# Antibody substitutions against a cyanophage baseplate plug domain

The target is the Cyanophage baseplate Pam3 plug gp18 domain-containing protein from Acetobacteraceae: MSLYTIPLSATAPQTVTATLSGQSCTIDLDWRPQYGLFMSVTLNGNTLCSGRLCLNDTPIIRRVGTALPGDLYFHDTQGNADPELSGLGTRWELIFNTEIS

Starting antibody Fv, with heavy (HC) and light (LC) chains each numbered sequentially: VH: EVQLQESGPSLVKPSQTLSLTCSVTGDSITFEFWSWIRKFPGNKLEYMGYISYKGSTSYHPSLKSRISITRDTSKNQHYLQLSSVTTEDTATYYCANDPLDYWGEGTLVTVSA VL: DIVLTQSPATLSVTPGDSVSLSCRASQSVENNLHWYQQKSHESPRLLIKYINIRESGIPSRFSGSGSGTDFTLSINSVETEDFGMYFCQQSNGNLATFGGGTKLEIK

Co-folded model of the target and the binder:
Amino acid sequence: MSLYTIPLSATAPQTVTATLSGQSCTIDLDWRPQYGLFMSVTLNGNTLCSGRLCLNDTPIIRRVGTALPGDLYFHDTQGNADPELSGLGTRWELIFNTEIS
Amino acid sequence: EVQLQESGPSLVKPSQTLSLTCSVTGDSITFEFWSWIRKFPGNKLEYMGYISYKGSTSYHPSLKSRISITRDTSKNQHYLQLSSVTTEDTATYYCANDPLDYWGEGTLVTVSA
Amino acid sequence: DIVLTQSPATLSVTPGDSVSLSCRASQSVENNLHWYQQKSHESPRLLIKYINIRESGIPSRFSGSGSGTDFTLSINSVETEDFGMYFCQQSNGNLATFGGGTKLEIK
């Protein structure tokens, strides 16, 4: 299976710990009024990305050669809009895809 | 890793237009908000404005008559133009992402006759 | 726009001292208050985001507290590498604004 959905609450700031490809990932979600949703990702205590804007169907980490085989993105299940706070975890699903990187 | 580098002239005459380039490597500028900040002599920081992932802009009210932030996505660069400069525009100019956790090295621009 | 007032303007301390830097906002910024360090000839470095969350790689001697309009950056046992400028920054308004800074210098 190449796609995994990461459960979220409709709130920010929010920290989610997930095991992705057998590795511990910490995902921090922060909401900036008027800008949108931002993500930081830590893999086994090492920062993969910080302060990345979350856009619909757009890979977030976007780095080659990391120890995480894949990337994260949000998917709008009801259209093609970028994530909004009230719909996190429902309308906008956070996806880990092992085939992108 | 995302890296930002400012470039442009270090000396500009009063009444001219200050033009700076921010070159971004390690990411596409179409994914983020990108901003310009300046530090005056005396260590005061001023957030000048941003260009969004879609190319829309927002500027500090005191600057909006003189400032333009633009981009060239094919070069992965964004640009600052500040017209009608005076000696009060002498500062170190930085480009950064928003939320301001990646900063360029900064470039000192002196406005002097 | 939201005015951030930092105090004191200068702190002169001996390495090993513990200090607190104040930032006061002209209106509530909720939790959208961040702290930066800038040493001579360097770019600003993010230390603390959202009042009290340390950025990766920032030593545990740095901590933040406060709420709404009154915020504090604490440095427990100052080290020689900590001398420089400290700025608060808000992201609650339409555009970011910075405080006037506190200079931390050796006594």
């Amino acid at each position: 299976m190449s796609l995994y959905t990461i459960p979220l609450s409709a709130t920010a700031p929010q920290t989610v710990t997930a095991t992705l490809s057998g590795q511990s990932c910490t995902i921090d979600l922060d909401w900036r009024p008027q800008y949108g949703l931002f993500m930081s990702v830590t893999l086994n205590g090492n920062t993969l990305c910080s302060g990345r804007l979350c856009l619909n169907d757009t890979p977030i980490i976007r780095r080659v050669g990391t120890a995480l085989p894949g990337d994260l993105y949000f998917h709008d299940t009801q259209g093609n809009a970028d994530p909004e706070l009230s719909g996190l975890g429902t309308r906008w699903e956070l996806i880990f895809n092992t085939e992108i990187s | 890793e995302v890296q930002l580098q400012e470039s442009g002239p270090s000396l500009v005459k009063p009444s001219q237009t200050l033009s700076l380039t921010c070159s971004v490597t390690g990411d596409s500028i179409t994914f983020e908000f990108w901003s310009w900040i300046r530090k005056f002599p005396g260590n005061k920081l001023e957030y000048m404005g941003y260009i969004s992932y879609k190319g829309s802009t927002s500027y500090h009210p005191s600057l909006k008559s003189r400032i333009s932030i633009t981009r060239d996505t094919s070069k992965n660069q964004h640009y600052l133009q500040l017209s009608s400069v005076t000696t009060e525009d002498t500062a170190t100019y930085y480009c950064a992402n928003d939320p301001l956790d990646y900063w360029g090295e900064g470039t000192l621009v002196t406005v002097s006759a | 726009d939201i005015v951030l007032t930092q105090s004191p303007a200068t702190l002169s301390v001996t390495p090993g001292d513990s200090v607190s830097l104040s930032c006061r906002a002209s209106q509530s910024v909720e939790n959208n208050l961040h702290w930066y360090q800038q040493k001579s000839h360097e770019s600003p470095r993010l230390l603390i985001k959202y009042i009290n969350i340390r950025e990766s790689g920032i030593p545990s001697r740095f901590s933040g507290s406060g709420s709404g309009t009154d915020f504090t950056l604490s440095i427990n046992s100052v080290e020689t590498e900590d001398f420089g400028m400290y700025f608060c920054q808000q992201s609650n308004g339409n555009l970011a604004t910075f405080g006037g800074g506190t200079k931390l210098e050796i006594k």

All structures and binding effects here come from computation, not measurement.

## 1. HC F31G

Q: Is HC F31G, in CDR-H1, predicted to bind better or worse than the parent?

A: Far worse. HC Phe31 lies against target Thr58 and Arg62. Glycine removes the ring and loosens the backbone, and the mutant cannot be placed reliably on the target.

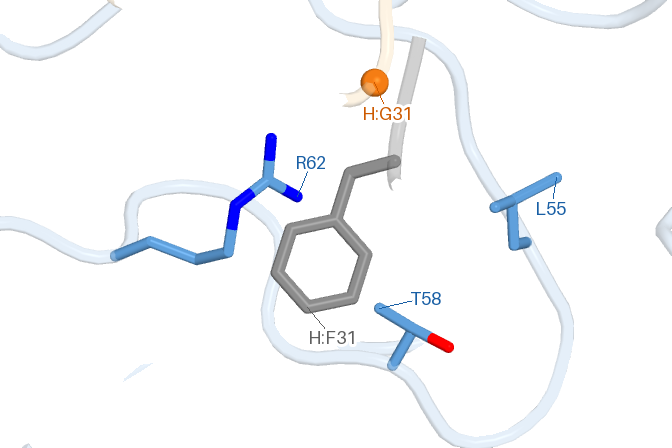
HC F31G near target Leu55, Thr58 and Arg62, with the old side chain gray, the new one orange and target residues blue. These views use one predicted model apiece and draw its polar contacts as dashes; the discussion ignores those that don't recur across predictions.

## 2. HC E32Q and LC E55M

Q: Are HC E32Q (CDR-H1) and LC E55M (CDR-L2) likely to reinforce the interaction?

A: Yes, binding is predicted to improve, and both carry forward. HC Glu32 forms salt bridges with target Arg52 and Arg62. Glutamine gives these up but keeps a hydrogen bond to the target's Leu53 backbone and adds one to that of Gly51, plausibly because its amide can donate. LC residue 55 only grazes target Ser50 either way. Neither substitution is tested alone.

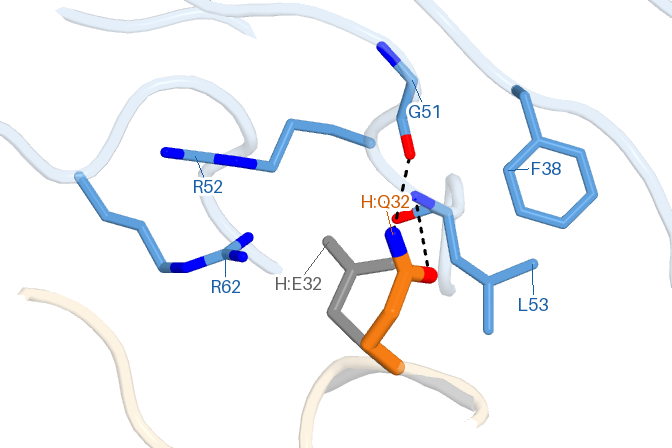
HC E32Q near target Gly51, Arg52, Leu53 and Arg62.

## 3. HC F33L and D101S

Q: Would a mutant with HC F33L (CDR-H1) and D101S (CDR-H3) outcompete the parent?

A: No, it is predicted to lose badly. HC Phe33 rests on target Tyr35 and Leu53, while HC Asp101 hydrogen-bonds to target Ser50. Both side chains shrink and no dependable complex emerges; either could be responsible.

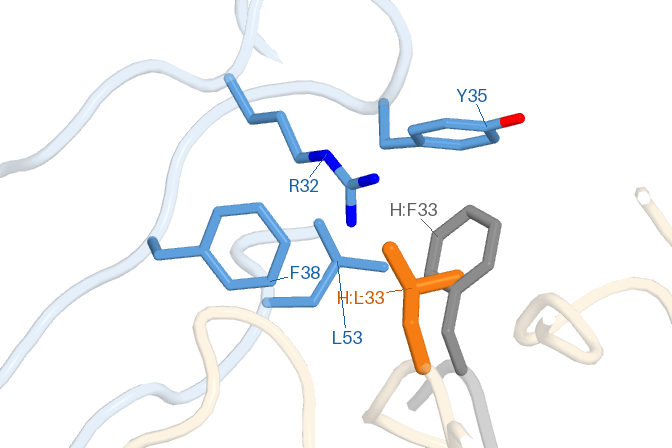
HC F33L near target Tyr35, Phe38 and Leu53.

## 4. LC Y50Q

Q: Should LC Y50Q, in CDR-L2, be avoided?

A: Yes, predicted binding drops sharply. Glutamine keeps tyrosine's contact with target Asp30 but loses its hydrogen bond to the target's Trp31 backbone. The salt bridge from HC Asp98 to target Arg32 also goes, as do contacts from HC Tyr102 and LC Asn94, suggesting that the ring steadies the wider interface.

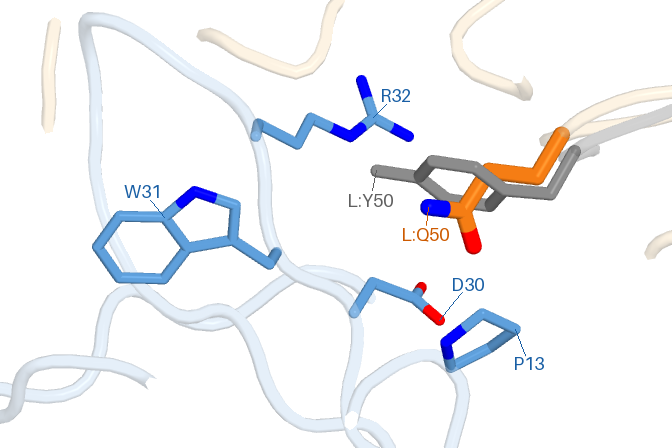
LC Y50Q near target Pro13, Asp30, Trp31 and Arg32.

## 5. LC N92L

Q: Would LC N92L, in CDR-L3, be preferred over the parent?

A: Yes, it is predicted to bind better and becomes the parent. Asparagine only skims target Pro33 and Gln34. Leucine settles against Pro33, whose nonpolar ring probably suits a hydrophobic partner.

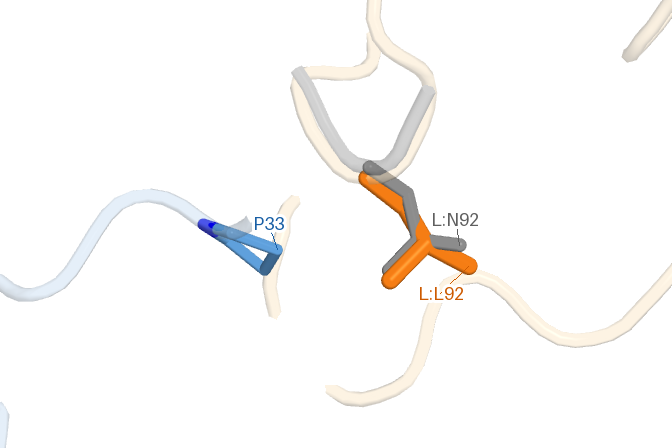
LC N92L beside target Pro33.

## 6. HC D27N

Q: Does HC D27N, in CDR-H1, bind better or worse in the model?

A: Much worse. HC Asp27 forms salt bridges with target Arg52 and Arg62, whereas asparagine manages only a hydrogen bond to Arg52. HC Phe31 and Gln32 gain contacts, but HC Pro99 leaves target Gly51. With similar shapes, the missing charge is the likely cause.

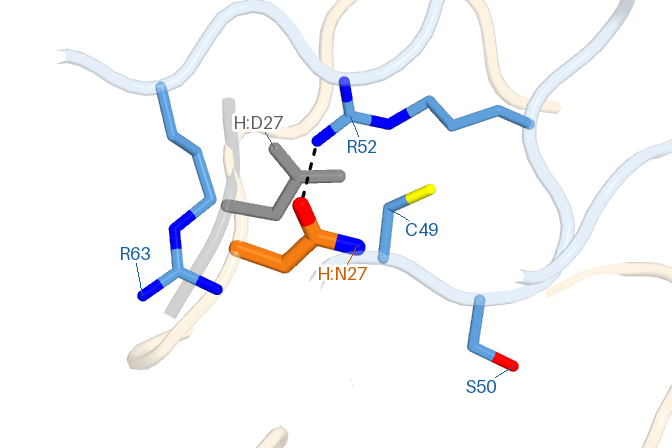
HC D27N near target Ser50, Arg52 and Arg63, with the old binder laid onto the new pose.

## 7. HC F31W and P99E

Q: Is the interaction likely to be strengthened by HC F31W and P99E?

A: No, it is predicted to be severely undermined. Tryptophan retains the contacts with target Thr58 and Arg62. In CDR-H3, HC Pro99 nestles against target Arg32, Phe38 and Gly51; glutamate keeps only Phe38 and brings its negative charge near target Asp30. That repulsion is a plausible culprit, though the pair is not separated.

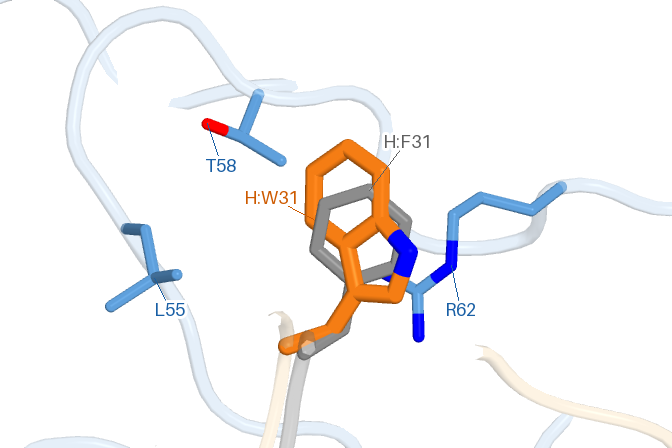
HC F31W near target Leu55, Thr58 and Arg62.

## 8. HC P99T and LC S91W

Q: Would HC P99T with LC S91W (CDR-L3) beat the parent for the target?

A: No, it is expected to lose heavily. The model finds no convincing complex. Threonine removes the well-packed proline ring, while tryptophan may crowd the spot where LC Ser91 brushes target Arg32 and Pro33.

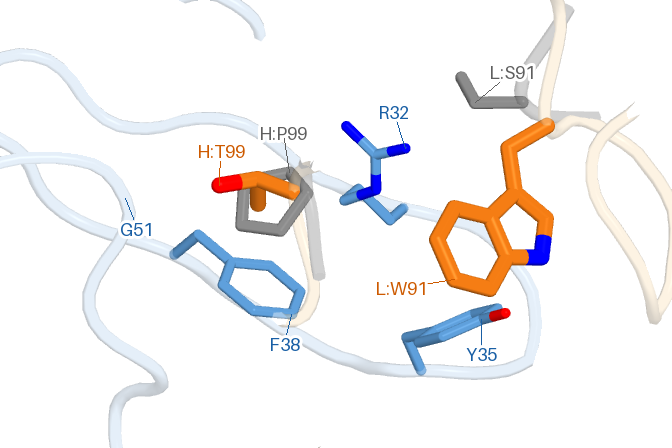
HC P99T and LC S91W near target Arg32, Tyr35, Phe38 and Gly51, with the mutant laid onto the parent's pose.

## 9. HC F33V and LC N31G

Q: Should HC F33V with LC N31G (CDR-L1) be avoided?

A: Yes, predicted binding falls steeply. The mutant has no reliable placement. LC Asn31 has only a glancing contact with target Pro13, so suspicion falls more on valine, which may be too short to span target Tyr35 and Leu53.

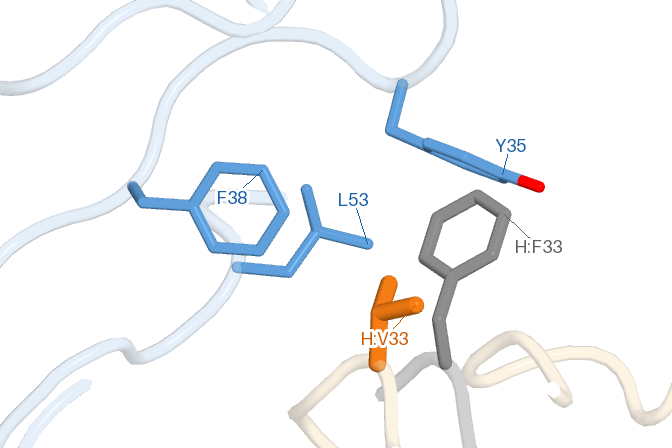
HC F33V near target Tyr35, Phe38 and Leu53.

## 10. LC M55I and L92R

Q: Would LC M55I with L92R be preferred for engaging the target?

A: No, the parent is predicted to bind better. Isoleucine loses methionine's faint contact with target Ser50, and charged arginine only skims target Pro33 and Gln34, giving up leucine's packing. HC Asp27 also loses its salt bridge to target Arg52.

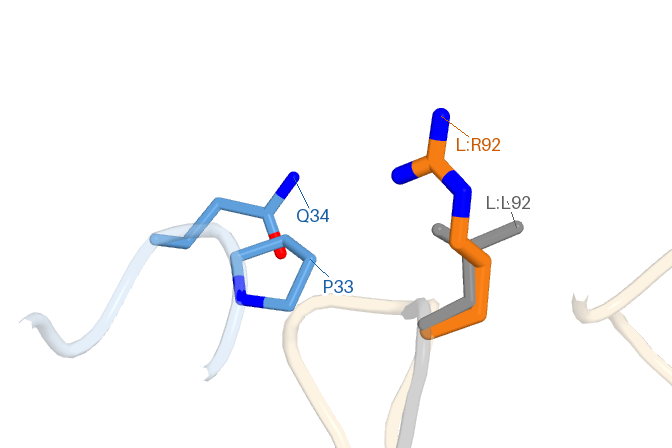
LC L92R near target Pro33 and Gln34.

## 11. LC L92F

Q: Is LC L92F expected to bind better or worse?

A: Worse. Phenylalanine merely brushes target Pro33 and Gln34, where leucine fits against Pro33. Hydrophobicity alone seems insufficient; shape probably matters too.

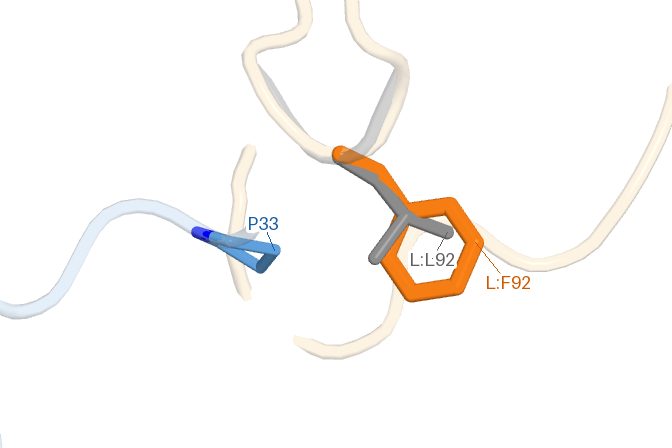
LC L92F beside target Pro33.

## 12. HC Y53H

Q: Is HC Y53H, in CDR-H2, likely to reinforce binding?

A: No, predicted binding stays about the same, and the parent is kept. Histidine's ring lies on target Leu53 and Leu55 as tyrosine's does. Elsewhere, a salt bridge gained between LC Lys49 and target Asp28 may offset one lost between HC Asp27 and target Arg52.

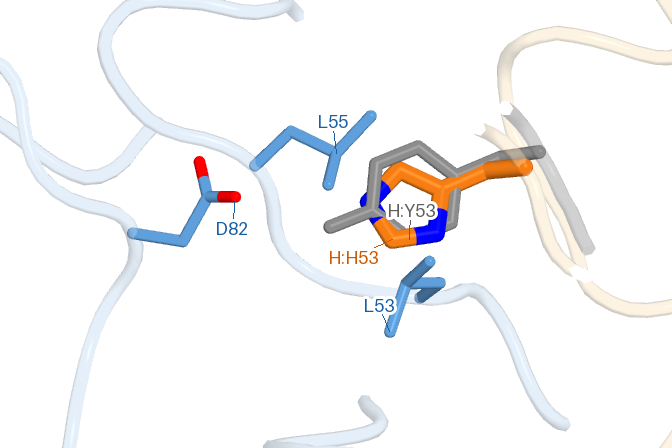
HC Y53H near target Leu53, Leu55 and Asp82.

## 13. HC F33N and Y50E

Q: Would HC F33N with Y50E (CDR-H2) outcompete the parent?

A: No, it is predicted to fall far behind. Both original rings lean on target Tyr35. Glutamate still contacts it and adds a hydrogen bond, but asparagine hardly reaches target Tyr35, Phe38 or Leu53. Lost aromatic packing probably outweighs the polar gain.

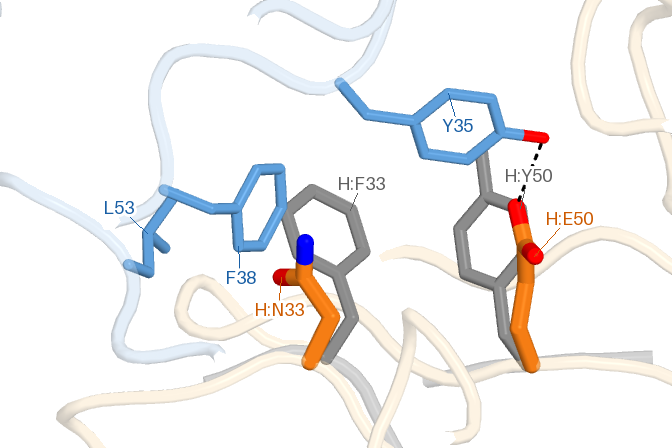
HC F33N and Y50E near target Tyr35, Phe38 and Leu53.

## 14. HC D98E and LC N32Y

Q: Should HC D98E (CDR-H3) with LC N32Y (CDR-L1) be avoided?

A: No, the pair boosts predicted binding and carries forward. In the parent, HC Asp98 contacts target Tyr35 but no longer bridges to target Arg32. The longer glutamate restores that salt bridge and also reaches target Phe38. LC Tyr32 covers target Trp31 and Pro33, where asparagine meets only Pro33, and the HC Pro99 backbone gains a hydrogen bond to target Arg32. Either substitution may contribute.

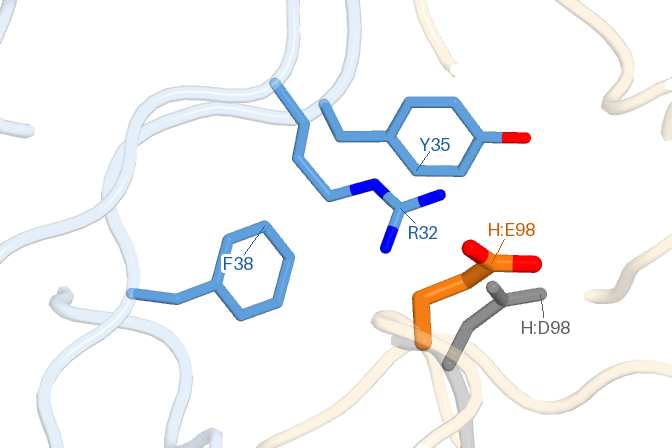
HC D98E near target Arg32, Tyr35 and Phe38.

## 15. HC P99S

Q: Would HC P99S be preferred over the parent?

A: No, the parent is predicted to bind far better. Serine loses the backbone hydrogen bond to target Arg32 and makes only faint contact with target Arg32, Phe38 and Gly51. Proline probably supplies both nonpolar bulk and loop rigidity.

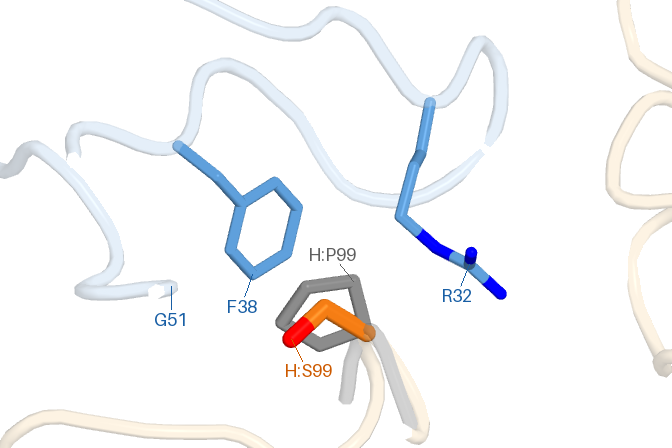
HC P99S near target Arg32, Phe38 and Gly51.

## 16. HC D27R and F31Y

Q: Is HC D27R with F31Y predicted to bind better or worse?

A: Worse. Arginine replaces the salt bridges to target Arg52 and Arg62 with a positive charge beside Arg52. It hydrogen-bonds to the target's Ser50 backbone, and tyrosine extends the ring's contacts to target Leu55, but these gains apparently cannot compensate.

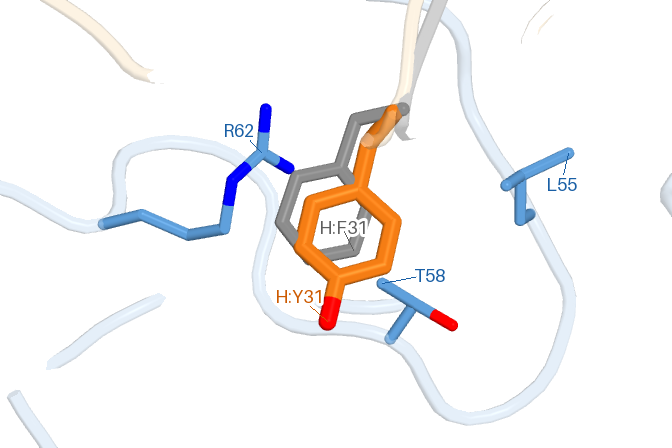
HC F31Y near target Leu55, Thr58 and Arg62.

## What the target wants

The best design is mutant 14, carrying HC E32Q and D98E with LC N32Y, E55M and N92L. It is predicted to bind far better than the start, with a confidently modelled interface.

Its sequence: VH: EVQLQESGPSLVKPSQTLSLTCSVTGDSITFQFWSWIRKFPGNKLEYMGYISYKGSTSYHPSLKSRISITRDTSKNQHYLQLSSVTTEDTATYYCANEPLDYWGEGTLVTVSA VL: DIVLTQSPATLSVTPGDSVSLSCRASQSVENYLHWYQQKSHESPRLLIKYINIRMSGIPSRFSGSGSGTDFTLSINSVETEDFGMYFCQQSLGNLATFGGGTKLEIK

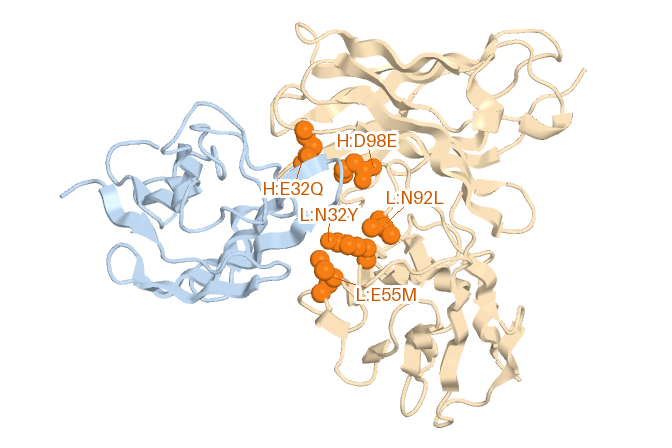
The whole final complex, with the target pale blue, the binder pale orange and side chains that differ from the start as orange spheres.

The predictions favor acidic side chains facing the target's arginines: HC Asp27 for Arg52 and Arg62, and HC Glu98 for Arg32. Yet HC position 32 accepts neutral glutamine, which bonds to the target backbone.

They also favor rings: HC Phe31 on target Thr58 and Arg62, HC Phe33 on target Tyr35 and Leu53, HC Pro99 against target Phe38, and LC Tyr50 by target Asp30 and Trp31. HC position 53 takes tyrosine or histidine. Around target Pro33, the preferred design has LC Leu92 and Tyr32. Support for HC Gln32, Phe33 and Glu98 and for LC Tyr32 comes only from paired substitutions.

The predictions disfavor shrinking HC Phe31, HC Phe33 or LC Tyr50, replacing HC Pro99, removing or reversing the charge of HC Asp27, and putting phenylalanine or arginine at LC position 92.